# Changing a two-helix minibinder against a PepSY-like protein

The target is a putative beta-lactamase-inhibitor-like, PepSY-like domain-containing protein from Brumimicrobium, possibly just one domain of it.

Target sequence: MNTRKIIENTIITTAIGIVILRLKKDKIVYVDTLPEIIKDYVSIHFPEHFIKKAVTYKVGFKRSYKVFLNGKINLKFNNKGKAIEIESGNKLPDSVVPTKLASFVTAYFPENSIVEWELERNAQEIELDNGLELAFDLNGDFINVEK

Starting binder, 74 residues: SEQEIRLQRWKDLLEKLDESEEKYKERLADVEENGGENPEEKKKNLRKSIKKTQKNKGRLRASIKEMEEEIAAQ

The two are predicted to dock like this:
């Protein structure tokens, strides 16, 4: 195979790899194009923050969103615009954590703050500022083994 | 005291986390031996759950130790 064919095959292989990577990447979207329910969520619960960046991505056939605020606050929303994950380096607003989860933390870890919350199919999880990760059912009752 | 009540609550949680780790390990061993639906995905998720549980136990043990030292220093 001469040098020209080697270069052409390398370019083609590289281009295919780039296309595959691009098909798997999150897509940046303009903040104005976000669903209103998502923009409302941010303005209501994080009124002193603004959206720096937003991306969309697919989970199966459904489109989800990652929203990045100033202050290293990261949010995820499902295809219906429901918040499913909140990550911060600091205490989360009381308004974004279910009351039963917050009450458990006040009772068991009164000197700690909730810094992350995640909703899953059959459970929800929090992370405390000391790194503990606690699981609860969808009703907010503590569980020790997820199904 | 409130410190002693909190310490006992933490010890109770640690026991629950020990049980969680054992149950996840038993499930992992069953999948490794018997397979089932989507065995590689199940094993991956079970290993992740075991790691998370072990990390939680470590952090809780550190908190327990610190509280016990505070109580002993009184």
């Amino acid at each position: 195979m001469n040098t020209r064919k080697i270069i052409e095959n390398t370019i083609i292989t590289t281009a295919i790899g780039i296309v595959i990577l691009r098909l798997k990447k999150d897509k940046i979207v303009y903040v104005d194009t976000l669903p209103e329910i998502i923009k409302d969520y941010v303005s209501i619960h994080f009124p002193e923050h603004f959206i720096k960046k937003a991306v969309t991505y697919k989970v199966g056939f459904k489109r989800s969103y990652k929203v990045f605020l100033n202050g290293k606050i990261n949010l995820k929303f499902n295809n219906k615009g429901k918040a499913i994950e909140i990550e911060s380096g600091n205490k989360l607003p009381d308004s974004v954590v279910p009351t039963k989860l917050a009450s458990f933390v006040t009772a068991y870890f009164p000197e700690n703050s909730i810094v992350e919350w995640e909703l899953e199919r059959n459970a929800q999880e929090i992370e405390l500022d000391n790194g503990l990760e606690l699981a609860f059912d969808l009703n907010g009752d503590f569980i020790n083994v997820e199904k | 005291s409130e410190q002693e009540i909190r310490l006992q609550r933490w010890k109770d949680l640690l026991e629950k986390l020990d049980e969680s780790e054992e149950k996840y390990k038993e499930r992992l061993a069953d999948v490794e031996e018997n397979g089932g639906e989507n065995p590689e995905e199940k094993k991956k998720n079970l290993r992740k759950s075991i790691k998370k549980t072990q990390k939680n136990k470590g952090r809780l043990r550190a908190s327990i130790k610190e509280m016990e030292e505070e109580i002993a220093a009184q």

The site spans a helix and loop (F104 to E111), a strand region (E125 and N130 to L134), and the final loop (F142 to K147). All structures and outcomes here come from computer predictions, and none was measured. Each design was made from, and compared with, the best so far, called the template. Changed residues always belong to the binder.

## R9H

In helix 1, R9 hydrogen-bonded to the backbone of target A107 and lay against Y108. With histidine, predicted affinity was much lower. The binder could not be placed reliably, perhaps because the shorter side chain lacked arginine's reach.

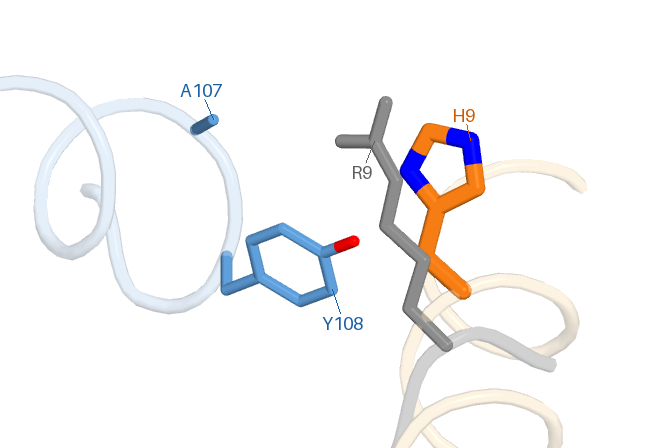
R9H near target A107 and Y108, with the old side chain gray, the new one orange and target residues blue. Throughout, dashed lines are the polar contacts of just the one model drawn; the text counts only contacts that most of the models share.

## N56S

N56, in helix 2, rested against target L132 and E133 and hydrogen-bonded to the E133 backbone. Serine was predicted to destabilize the complex greatly. No dependable arrangement emerged, suggesting that asparagine's amide suits this exposed strand backbone.

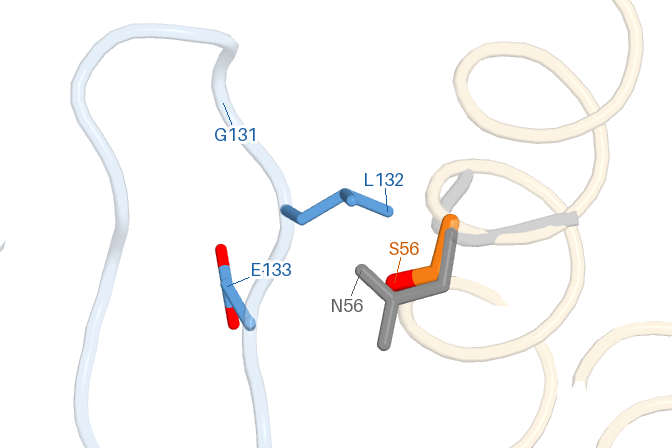
N56S, overlaid on the template's pose, with target G131, L132 and E133.

## Y24R/K55E/N56H

Y24 touched target V145 and hydrogen-bonded to the E146 backbone, K55 had no lasting partner, and N56 held the strand. Predicted affinity decreased sharply, and the binder's placement became uncertain. Losing N56 may again have mattered, though any of the changes could have contributed.

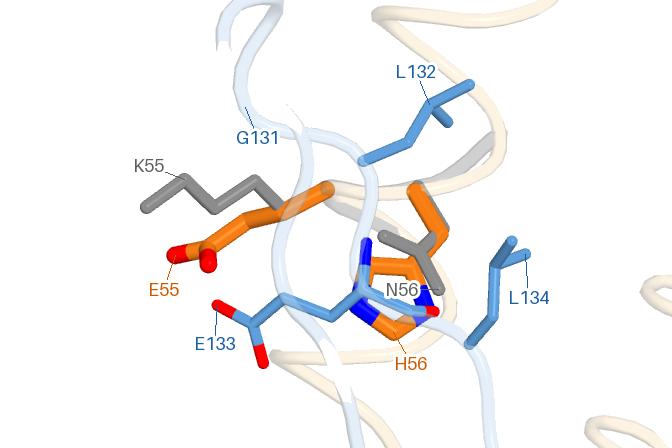
N56H and K55E, overlaid on the template's pose, with target G131 to L134.

## L13I/L60V

L13 nestled among target Y108, F109 and F142, while L60 met F109 from helix 2. The pair was expected to hurt badly and left the interface unresolved. Both replacements branch close to the backbone, which may fit this aromatic patch, or the helices, less well.

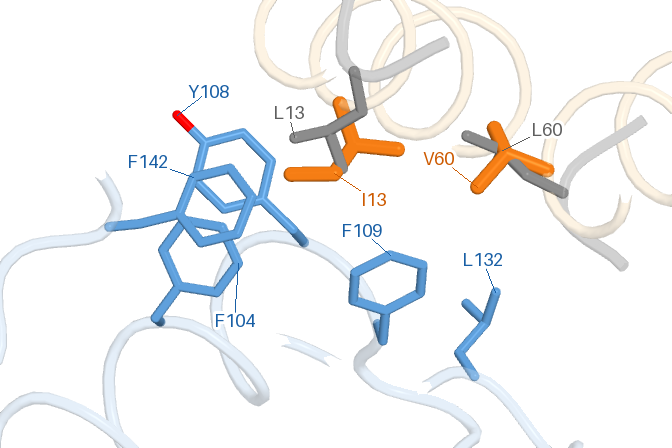
L13I and L60V with target F104, Y108, F109, L132 and F142.

## R9Y/K23A

This design replaced R9, the partner of target A107 and Y108, and K23, which leaned on V145. Predicted affinity was far lower, with no trustworthy pose. Like histidine, tyrosine may be a poor stand-in for arginine, but the trimmed K23 could share the blame.

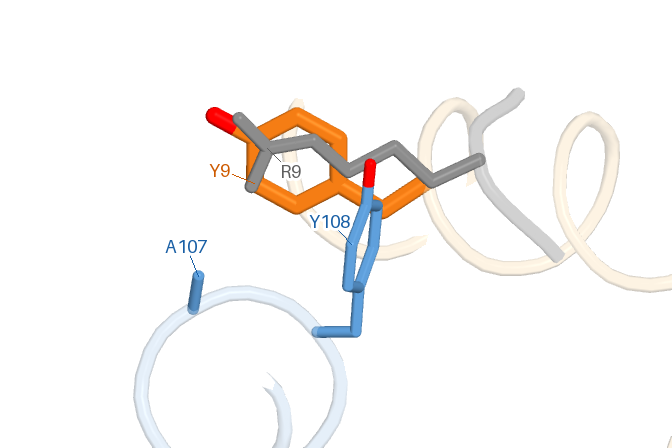
R9Y with target A107 and Y108.

## R6M/K16Q/S63H

R6 lay against target P110 and formed a salt bridge with E111. K16 grazed F142 and N144, and S63 made no regular contact. Together the changes were predicted to destabilize the complex severely. The pose was uncertain, and methionine's inability to pair with E111 is only one possible cause.

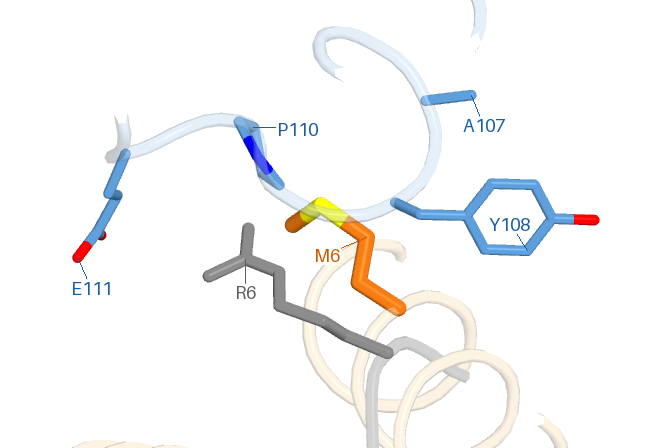
R6M with target A107, Y108, P110 and E111.

## R27P

R27 hydrogen-bonded to the backbone of target E146. Proline was expected to hurt considerably. It made no lasting target contact, and since it cannot donate a hydrogen bond and tends to break helices, the damage may have been twofold.

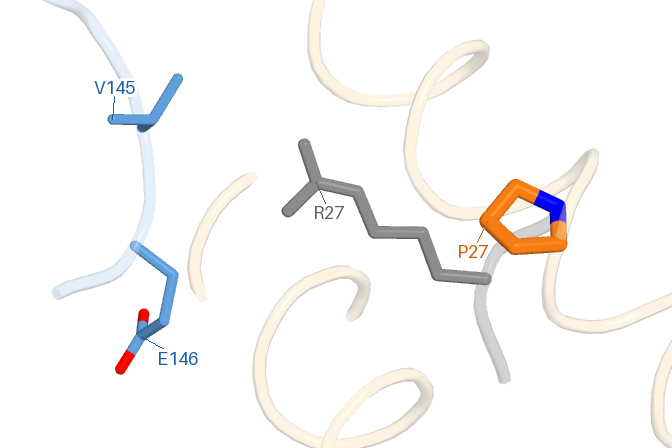
R27P with target V145 and E146.

## R6L/K16R/K52N

Besides R6 and the lightly engaged K16, this design changed K52, which formed a salt bridge with target E125 and touched E133. Predicted affinity decreased steeply, and the binder found no reliable position. Removing positive charges that faced glutamates is a plausible explanation.

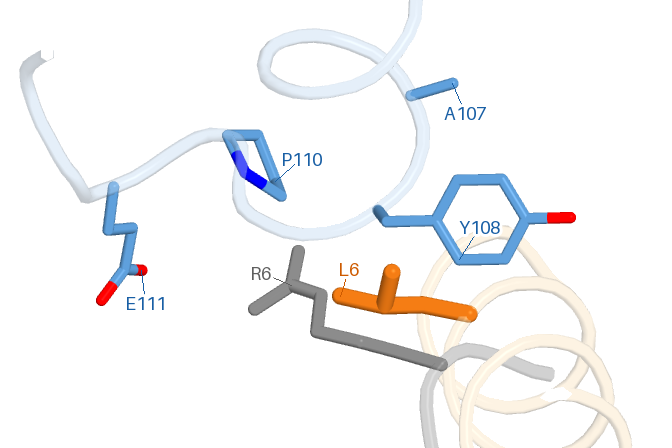
R6L with target A107, Y108, P110 and E111.

## K55A/R59N

K55 had no consistent partner, whereas R59 hydrogen-bonded to the backbones of target N130 and G131 and lay across G131 and L132. Predicted affinity was much lower. The interface could not be modelled confidently; short, polar asparagine may cover that surface poorly, although K55A was not tested alone.

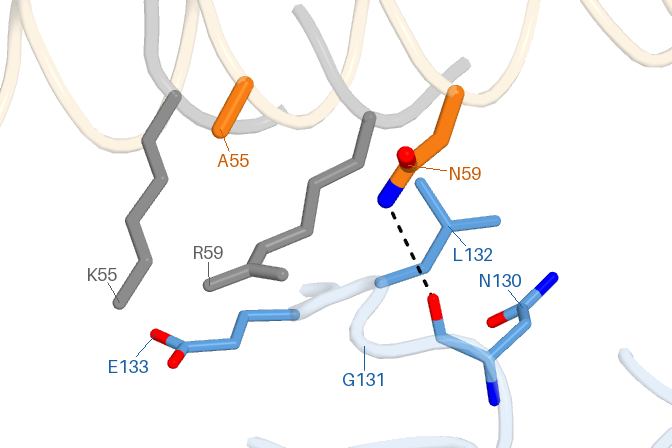
R59N and K55A with target N130 to E133.

## S20F

S20, in helix 1, sat against target N144 and hydrogen-bonded to its backbone. Phenylalanine was predicted to destabilize the complex markedly. No credible pose remained, probably because a ring needs more room than this close approach allows.

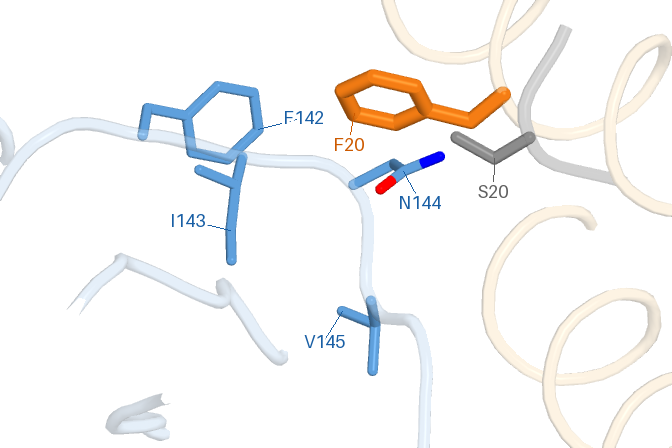
S20F with target F142 to V145.

## S49K/K55R

Neither S49 nor K55, both in helix 2, regularly touched the target. Predicted affinity increased, and this design became the template. K49 hydrogen-bonded to the backbone of target K147, R55 brushed E133, and the unchanged K52 gained a salt bridge with E146. Long, positive side chains probably suit this acidic region, though neither change can take sole credit.

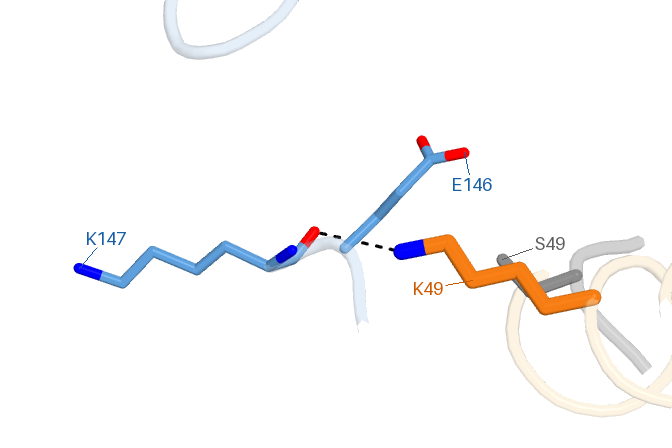
S49K with target E146 and K147.

## W10F/S20M

W10 hydrogen-bonded to the backbone of target Y108 and rested on F109, while S20 bonded to the N144 backbone. The pair was expected to hurt greatly, leaving the binder's position in doubt. Phenylalanine lacks tryptophan's ring NH, and methionine may have crowded position 20.

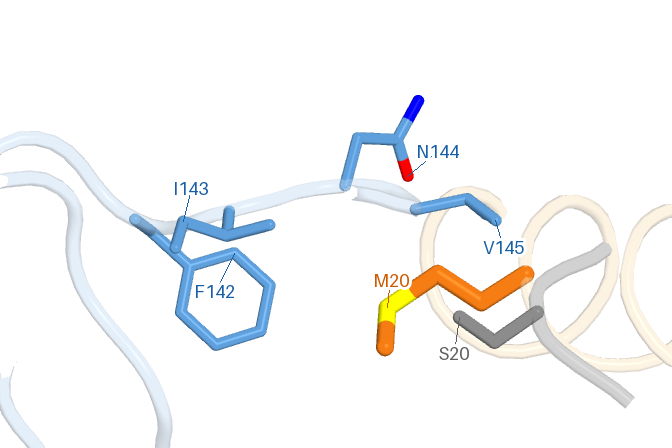
S20M with target F142 to V145.

## R59I

In the template, R59 hydrogen-bonded to the backbone of target N130 and covered G131 and L132. Isoleucine was predicted to stabilize the complex and was carried forward. It fitted against N130, G131 and L132 without the hydrogen bond, suggesting that a snug nonpolar fit mattered more here.

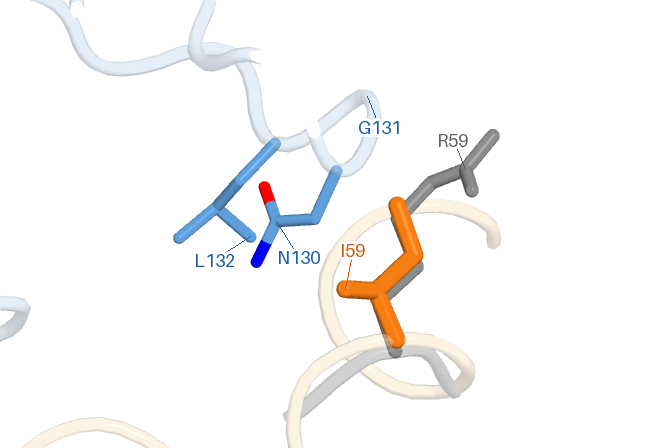
R59I with target N130, G131 and L132.

## K16A/Y24F/R55E

By now, K16 touched target N144 and shared a backbone hydrogen bond with it, and R55 formed a salt bridge with E133. Y24 still engaged V145 and the E146 backbone. Predicted affinity was far lower.

A16 only skimmed N144, F24 kept V145 but lost the hydrogen bond, and E55 disengaged. K52 traded its E146 salt bridge for one with E133, and S20 lay less closely against N144. The missing tyrosine hydroxyl and a negative charge near E133 are both likely culprits.

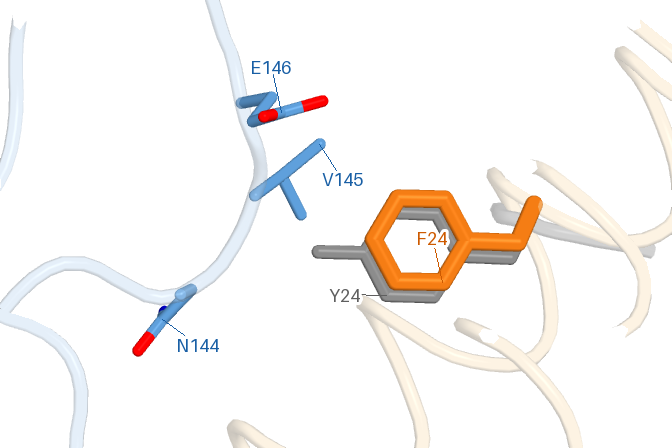
Y24F with target N144, V145 and E146.

## R6L/S20E/I59L

R6 engaged target P110 and E111, S20 hydrogen-bonded to N144, and I59 covered N130 to L132. Predicted affinity decreased.

L6 touched Y108 and P110 without a salt bridge, E20 met N144 and V145 without hydrogen bonds, and L59 missed N130. Binder K16 also lost its hold on N144, while the E146 salt bridge passed from K52 to K49. Several losses may have added up.

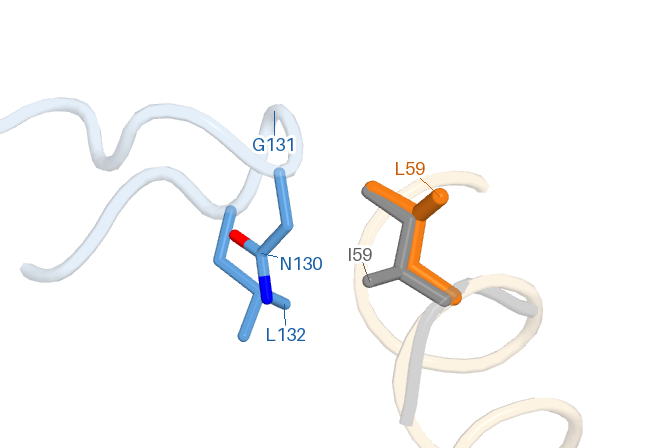
I59L with target N130, G131 and L132.

## I59K

I59 lay against target N130, G131 and L132. Lysine was expected to hurt. It kept G131 and L132 but, like leucine, missed N130, and binder S20 lost a hydrogen bond to N144. Isoleucine's compact, branched shape seems to fit this turn better than a flexible, charged chain.

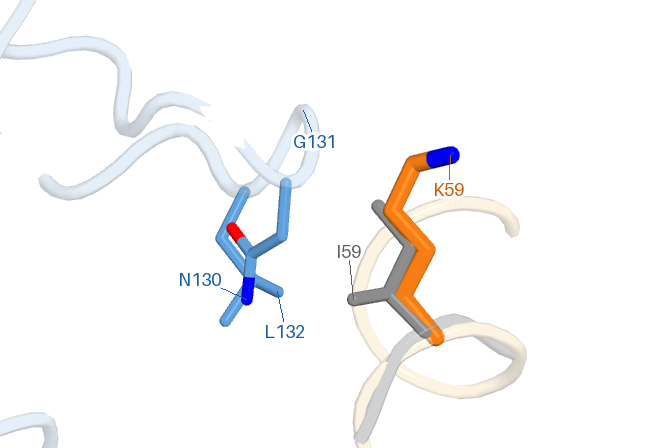
I59K with target N130, G131 and L132.

## K16A/L17F/S20G

All three positions faced target N144: K16 and S20 touched it and made hydrogen bonds, while L17 only grazed it. Predicted affinity was higher, and the changes were kept.

A16 retained the contact and backbone hydrogen bond, F17 settled against F142, and G20 lightly met N144 and V145. Aromatic contact and reduced bulk may have outweighed serine's lost bonds. No change was isolated, and K16A had also appeared in a much poorer design.

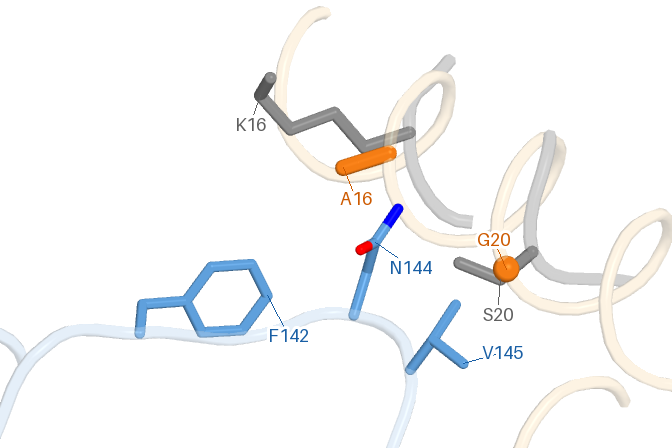
K16A and S20G with target F142, N144 and V145.

## What the target wants

The best design combined K16A/L17F/S20G/S49K/K55R/R59I. Its predicted affinity was far higher than the starting binder's, and its interface was modelled with confidence.

Final sequence: SEQEIRLQRWKDLLEAFDEGEEKYKERLADVEENGGENPEEKKKNLRKKIKKTQRNKGILRASIKEMEEEIAAQ

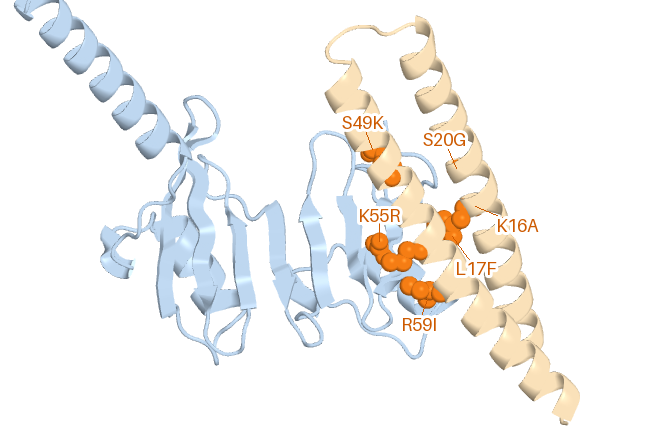
The final complex, with the target pale blue, the binder pale orange and side chains that differ from the start as orange spheres.

The predictions favor covering the target's aromatic patch (Y108, F109 and F142) with the binder's W10, L13, F17 and L60. Around it, they favor side chains that hydrogen-bond to exposed target backbone: R9 to A107, W10 to Y108, Y24 and R27 to E146, and N56 to E133. Single changes support R9, R27 and N56 most directly.

Positive residues appear to suit the target's glutamates, with R6 facing E111, K52 facing E125 and E146, and R55 facing E133. K49 was retained, but its contact did not persist in the final model. Isoleucine was the best residue tried at position 59, and small residues at 16 and 20 sat well beside N144.

The predictions argue against bulk at position 20, proline at 27, and replacing R9 or N56. From combined changes alone, they also caution against negative charge at 55, removing the hydrogen-bond donors at 10 and 24, and swapping L13 and L60 for beta-branched residues.